# A nanobody against an IS3 family transposase

Our surface today is a mostly helical face of an IS3 family transposase from Limosilactobacillus fermentum. The patch the nanobody covers offers a tyrosine and some leucines, with polar and charged side chains around them.

Here is the target: EAAKRYQAVQEMTSSGEYTVSETARAAGISRQAYYKWLNRRLSLREQQEREVLEKIKRIEKRHQDSVGYDKMVHLLNKEGRLSYRVGIKRVSRIMKINGIRADYRQ

And here is the starting nanobody: QVQLVESGGGLVRTGGSLRLSCAASGSTSGILAFKWYRQAPGLQREWIATIFDKDITFYASSVEGRFTGSRENEETVYLYLNNLEPEDTAVYYCEVIIIKGFASYWGQGTQVTVSS

Backbone model:
């Protein structure tokens, strides 16, 4: 379906080996359509990261100490009231970029 | 590692025009897009444009028709601000998105002030 073709173009171009023009043509989609799809995806990703960050801050405030990555992932998915689930790679990246330390100590 | 510098801001009268620029340096191969944002005092940062390939730009409805983005080369983009109004007063920021991992880098911002 069309969404799978857009995803394939993004994956093939991510290495820098193939151009968007080449891969989009091979997939039967226009450059304009591909970039429109990509723009929407980037906007959604940015919106979700802001939402997750706000939830992380609320959880940290509620616990009054640092929360490890695994526990943060659990709390976000259980209590965060997100319409999507988040994984440890995504949560840890958001925390690291925003200077929120996770304490792994036993 | 990419560094961004915005420039071109300033004071302009209502109805006036400005050209903002955003120049990337450092490890700039693999740039996917440049994005423009603005933040007025007391408000959240607002997306206003995304510049992909040399001739593909998307705009927020608030600026469409008045603002034009263009990509000069792989490292530099412009944002032309036309028919400026006082509500366009803000700090304008540039962000670059790298293809690999969608890593992003931000500039320091450039002030645009529109007087009546």

Numbering runs sequentially along each chain, with no antibody scheme. Every structure and binding effect we discuss is computed, and none is measured. A script picks the mutations, and each mutant is built on and compared with the best design so far, our working design.

## CDR2 and the target's Tyr35

We begin with Phe52Arg, after which the interface is predicted to be far less stable. The binder's Phe52, in CDR2, lies against the target's Tyr35, Leu38, Asn39 and Leu42. With arginine, the nanobody has no reliable placement, plausibly because a charge suits this largely hydrophobic patch poorly.

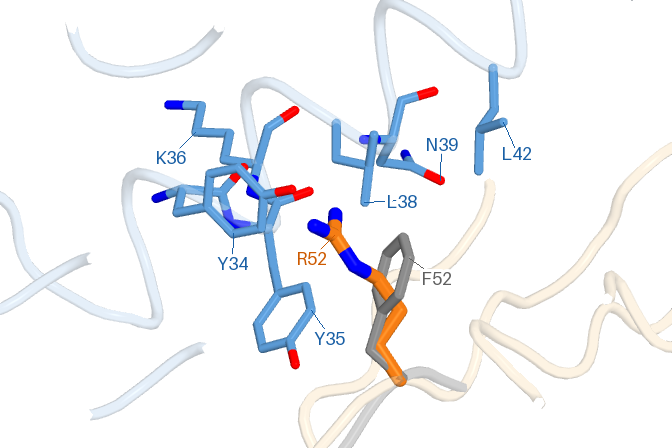
Phe52Arg laid onto the earlier pose, old side chain gray and new orange, with target residues including Tyr35, Leu38 and Leu42 in blue. In every panel, a dashed line is a polar contact in that particular model; only those that persist from model to model count as bonds in the text.

Under Phe52Leu with Ile56Leu, modelled binding is severely impaired. The binder's Ile56, also in CDR2, meets the target's Arg31, Gln32 and Tyr35, but the mutant's contacts are uncertain. Both positions stay hydrophobic, so shape may matter, though we cannot blame either mutation alone.

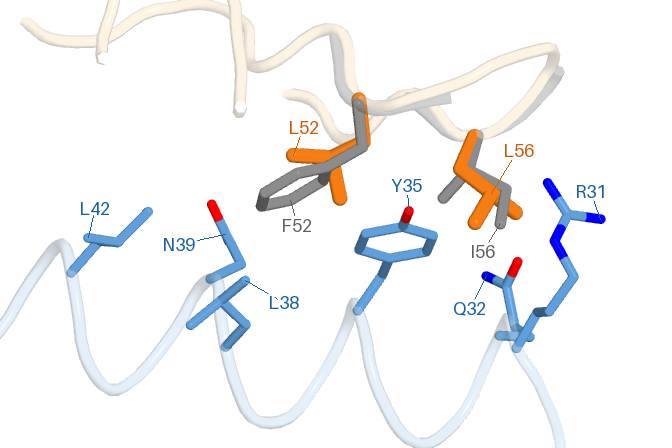
Phe52Leu and Ile56Leu overlaid on the earlier pose, near target Arg31, Tyr35 and Leu38.

With Phe58Asn, the binder is expected to fall far short of the working design. This CDR2 ring rests on the target's Tyr35, Lys36 and Asn39. A small amide probably cannot replace that broad contact, and no dependable binding arrangement emerges.

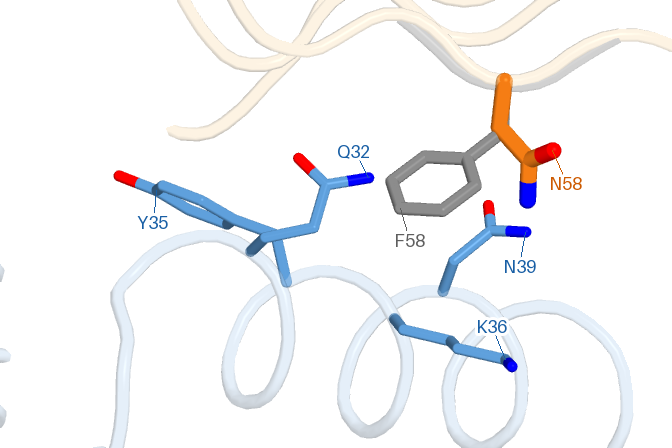
Phe58Asn overlaid on the earlier pose, beside target Tyr35, Lys36 and Asn39.

## CDR1 and the target's Leu38

If the binder undergoes Leu32Ala, its complex is predicted to form more readily. The CDR1 leucine touches the target's Leu38, whereas alanine makes no lasting contact. Why would that help? The nanobody shifts, and its Ile99 now reaches the target's Gln10 and Leu38, so trimming may allow a better fit. We carry Leu32Ala forward.

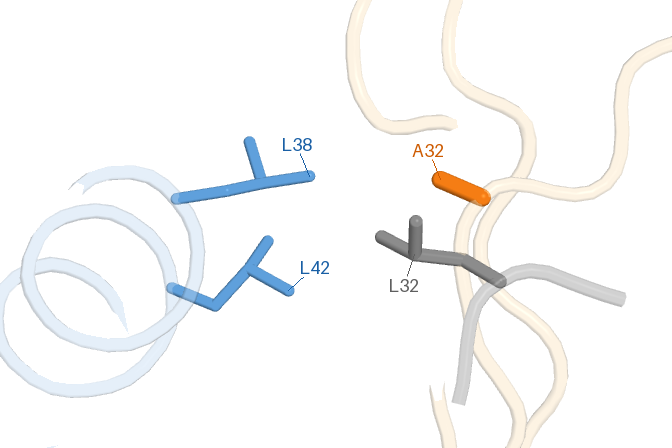
Leu32Ala with target Leu38 and Leu42.

## The rings and their charged neighbours

The Phe58Asp and Gly101Gln mutant is computed to associate far less readily than the working design. Gly101, in CDR3, only grazes the target's Arg45. We get no trustworthy new contacts, and the cause could be losing the binder's ring beside target Tyr35, crowding at position 101, or both.

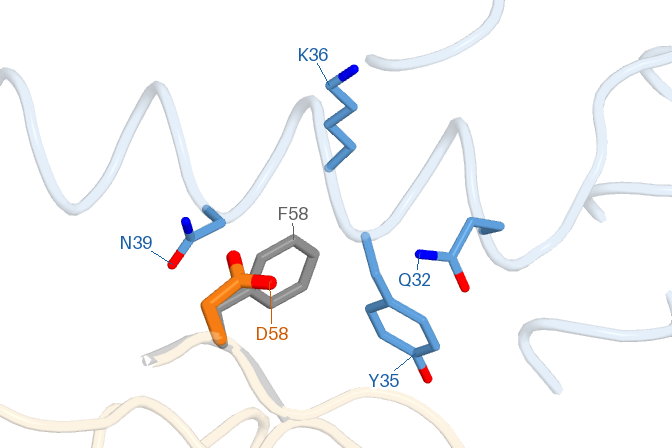
Phe58Asp overlaid on the earlier pose, near target Tyr35, Lys36 and Asn39.

After Phe52Gln and Ile99Val, the modelled interface is much less stable, with no clear geometry. Glutamine puts a polar group where the binder's ring meets the target's leucines, while valine shortens a CDR3 side chain touching target Gln10, Ser14 and Leu38. The ring is a reasonable suspect, but this pair cannot isolate it.

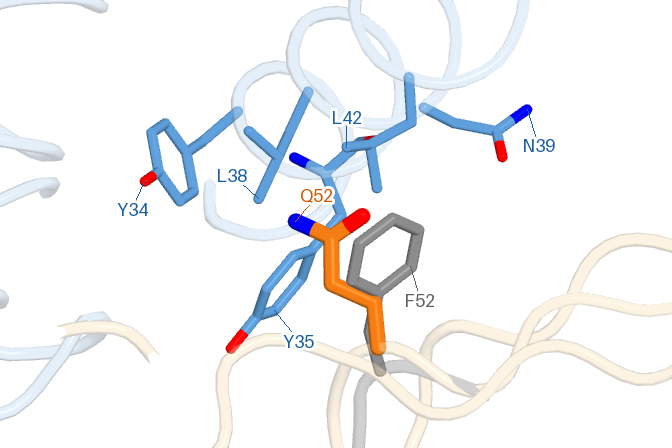
Phe52Gln overlaid on the earlier pose, among target Tyr35, Leu38 and Leu42.

Under Lys35Arg and Asp53Gly, predicted binding is greatly impaired. The binder's Lys35, in CDR1, forms a salt bridge with target Glu46. Its Asp53, in CDR2, forms another with target Arg31 and leans on target Tyr35. Arginine keeps the charge but changes its reach, and glycine removes an acid. Either might explain why the mutant cannot be placed reliably.

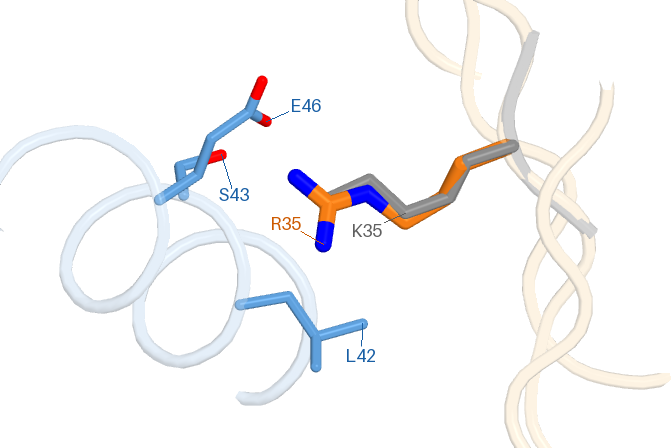
Lys35Arg overlaid on the earlier pose, near target Leu42, Ser43 and Glu46.

As long as Asp55Gln and Phe102Tyr are included, we expect the binder to trail the working design badly. Asp55, in CDR2, pairs with target Arg31, and Phe102, in CDR3, nestles among target Gln10, Leu38, Arg41, Leu42 and Arg45. The new arrangement is unresolved, perhaps because a charge is lost or the added hydroxyl lacks room.

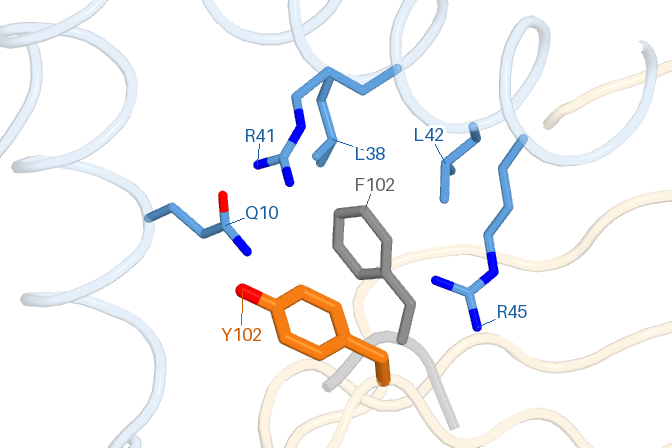
Phe102Tyr overlaid on the earlier pose, among target Gln10, Leu38, Arg41 and Arg45.

If we combine Phe52Leu with Asp55Thr, the complex is predicted to form far less readily. The binder gives up both its ring against target Tyr35 and a salt bridge to target Arg31, and finds no convincing fit. Both mutants carrying Phe52Leu fare poorly, which points toward that mutation without proving it responsible.

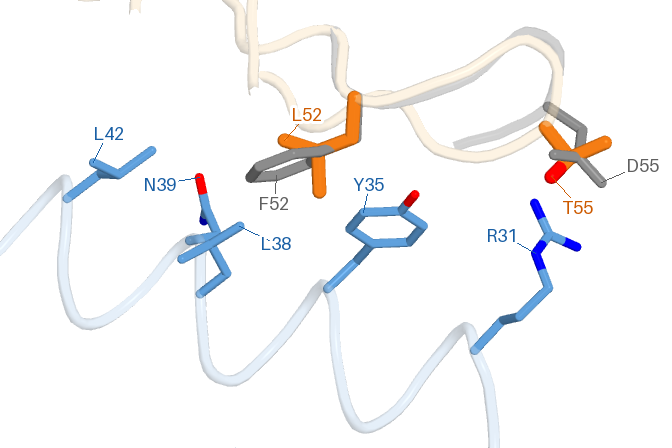
Phe52Leu and Asp55Thr overlaid on the earlier pose, near target Arg31, Tyr35 and Leu38.

The Ala33Met and Phe58Leu mutant is modelled as associating much less readily. Ala33, in CDR1, just brushes the target's Leu42, so methionine may crowd it. Leucine, meanwhile, may cover target Tyr35, Lys36 and Asn39 less well than a flat ring. The mutant's placement is too uncertain to tell us.

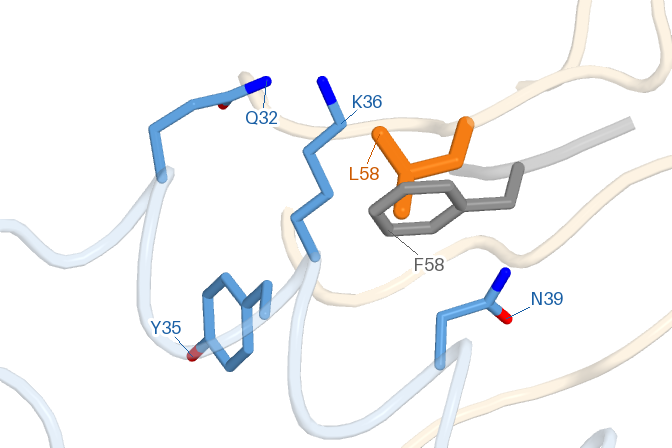
Phe58Leu with target Tyr35, Lys36 and Asn39.

## CDR3 and the target's Gln10

After Ile99Gly, the interface is predicted to be more stable. The binder's isoleucine lies against target Gln10, Ser14 and Leu38. Glycine instead makes a backbone hydrogen bond to that Gln10, and the binder's Phe102 gains one to target Arg45. Removing the side chain may let the loop settle closer. Ile99Gly joins the working design.

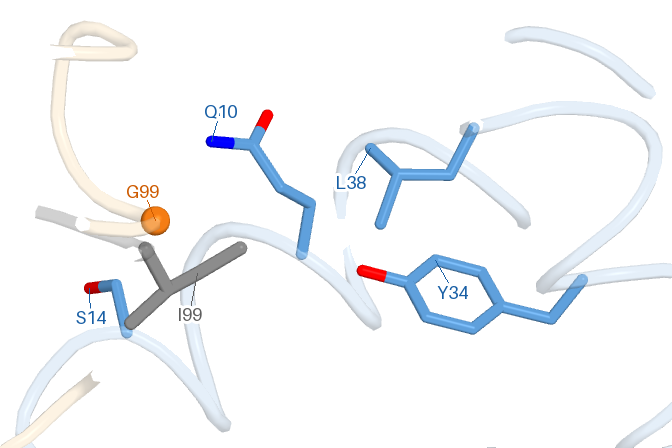
Ile99Gly with target Gln10, Ser14 and Leu38.

## Around the target's Tyr35 and Asn39

Under Gly30Ser and Phe58Trp, computed binding is sharply impaired. Gly30, in CDR1, skims target Ser14, Ser15 and Gly16, while the binder's Phe58 now rests on target Tyr35 and Asn39. No credible complex emerges. Tryptophan may be too large, or serine may restrict the loop.

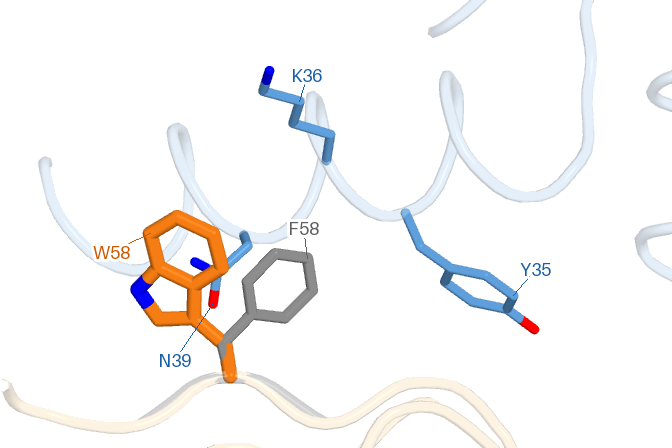
Phe58Trp overlaid on the earlier pose, beside target Tyr35, Lys36 and Asn39.

With Asp53Val, the binder is expected to underperform the working design by a wide margin. At this stage its Asp53 hydrogen bonds to target Tyr35. Valine's side chain cannot do that, which may be why the mutant has no well-defined position.

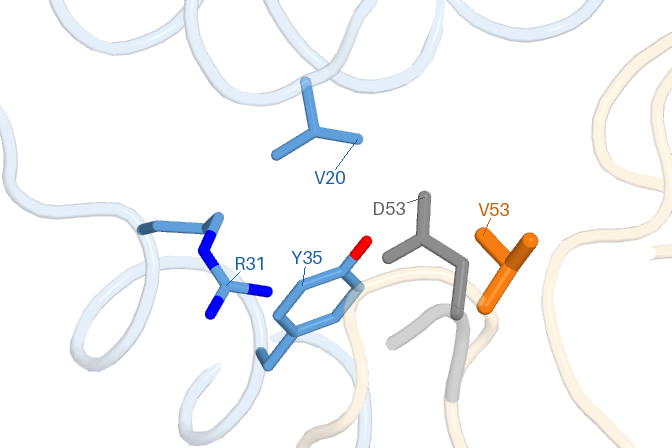
Asp53Val overlaid on the earlier pose, near target Val20, Arg31 and Tyr35.

If the binder takes Thr50Val, the modelled complex forms far less readily, and its geometry is uncertain. Yet this CDR2 threonine now makes only glancing contact with target Asn39, so the contacts don't explain so large a loss. Its hydroxyl, hydrogen bonded to that asparagine in the starting design, may still matter.

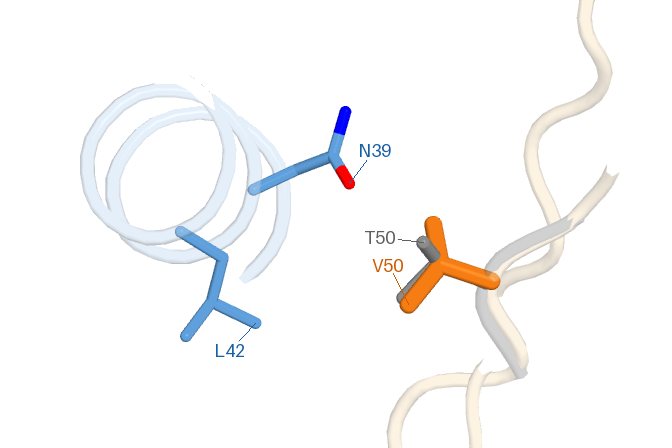
Thr50Val overlaid on the earlier pose, near target Asn39 and Leu42.

## From the target's Gln10 to its Tyr35

The Lys100Ala mutant is predicted to associate about as readily as the working design. The CDR3 lysine hardly reaches target Gln10 and Ser14. Alanine sits against that Gln10 and makes a backbone hydrogen bond to it, while the binder's Gly99 loses its own. Target Arg45 gains a salt bridge with binder Glu95, but also a like-charged neighbour in binder Lys35. These changes may cancel, and we keep Lys100.

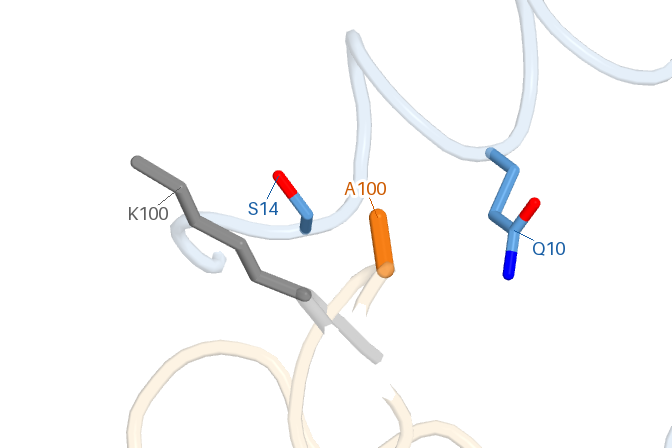
Lys100Ala with target Gln10 and Ser14.

After Ile56Thr and Phe102Leu, the computed interface is more stable. Threonine stays on target Tyr35 but lets go of Gln32. Leucine leaves the target's Leu38 and Leu42, keeping contact with its Gln10 and Arg41 and the backbone hydrogen bond to its Arg45. The binder's Lys100 gains a backbone hydrogen bond to target Gln10 and contact with Glu11. Smaller side chains may ease the fit, though neither earns separate credit. We keep both.

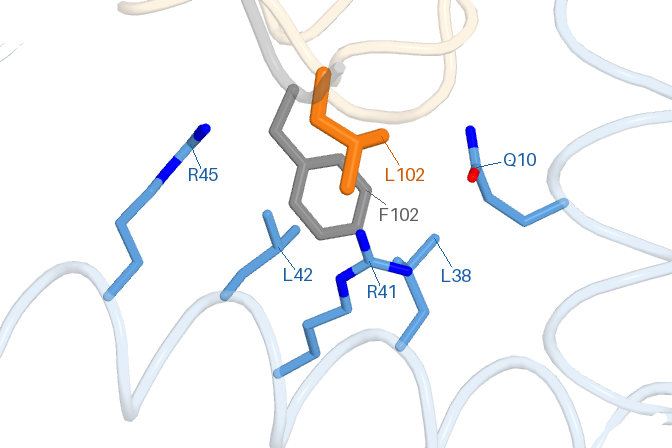
Phe102Leu with target Gln10, Leu38, Arg41, Leu42 and Arg45.

Under Phe58Tyr, predicted binding is heavily impaired. The binder's ring keeps target Asn39 but loses Tyr35, and binder Asp53 also stops resting against that tyrosine. The binder's Gly99 and Leu102 lose their contacts with target Gln10. The added hydroxyl seems to unsettle the wider interface, despite a new salt bridge from binder Arg45 to target Glu49. Phenylalanine stays.

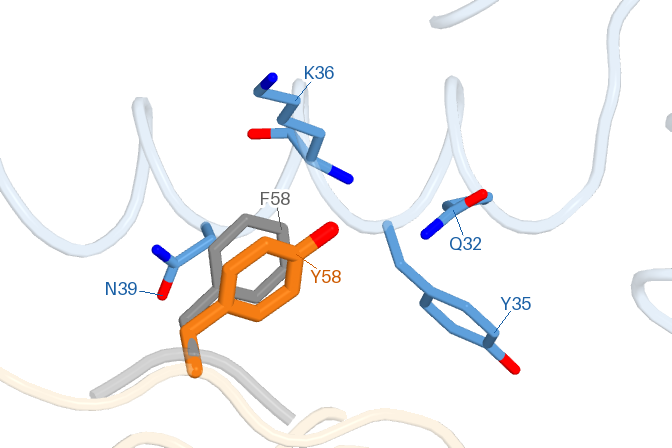
Phe58Tyr with target Gln32, Tyr35, Lys36 and Asn39.

## The whole interface

Our best design carries Leu32Ala, Ile56Thr, Ile99Gly and Phe102Leu. It is predicted to bind far better than the start, with moderate confidence in the modelled interface.

Here is its sequence: QVQLVESGGGLVRTGGSLRLSCAASGSTSGIAAFKWYRQAPGLQREWIATIFDKDTTFYASSVEGRFTGSRENEETVYLYLNNLEPEDTAVYYCEVIIGKGLASYWGQGTQVTVSS

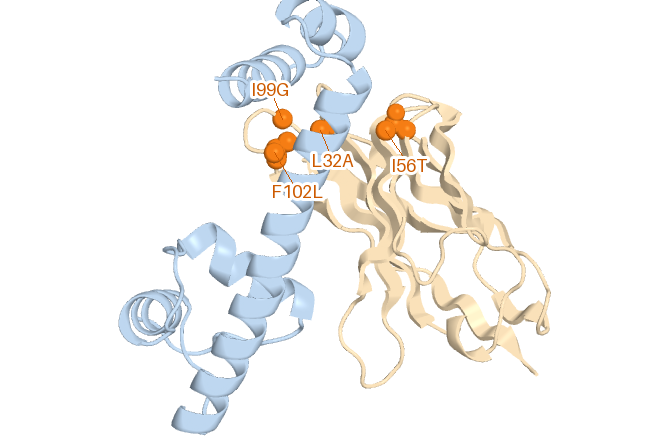
The final complex, target pale blue and binder pale orange, with side chains that differ from the start as orange spheres.

So what does this target want? The predictions favor phenylalanine at binder positions 52 and 58, both against the target's Tyr35 and Asn39, with Phe52 also reaching its Leu38 and Leu42. Nearby, they favor keeping the binder's Thr50 and Asp53. Both Asp53 and Asp55 pair with target Arg31, although Asp55 is never tested alone. The framework's Tyr37, Gln44 and Trp106 add untested contacts with target Glu46, Arg50 and Ile97, respectively.

Elsewhere on the binder, the predictions favor less bulk: alanine at 32, glycine at 99, and threonine at 56 together with leucine at 102. CDR3 then holds the target's Gln10 and Arg45 through backbone hydrogen bonds. They argue against valine at 50 or 53, and against replacing either CDR2 phenylalanine, even, at position 58, with something as close as tyrosine.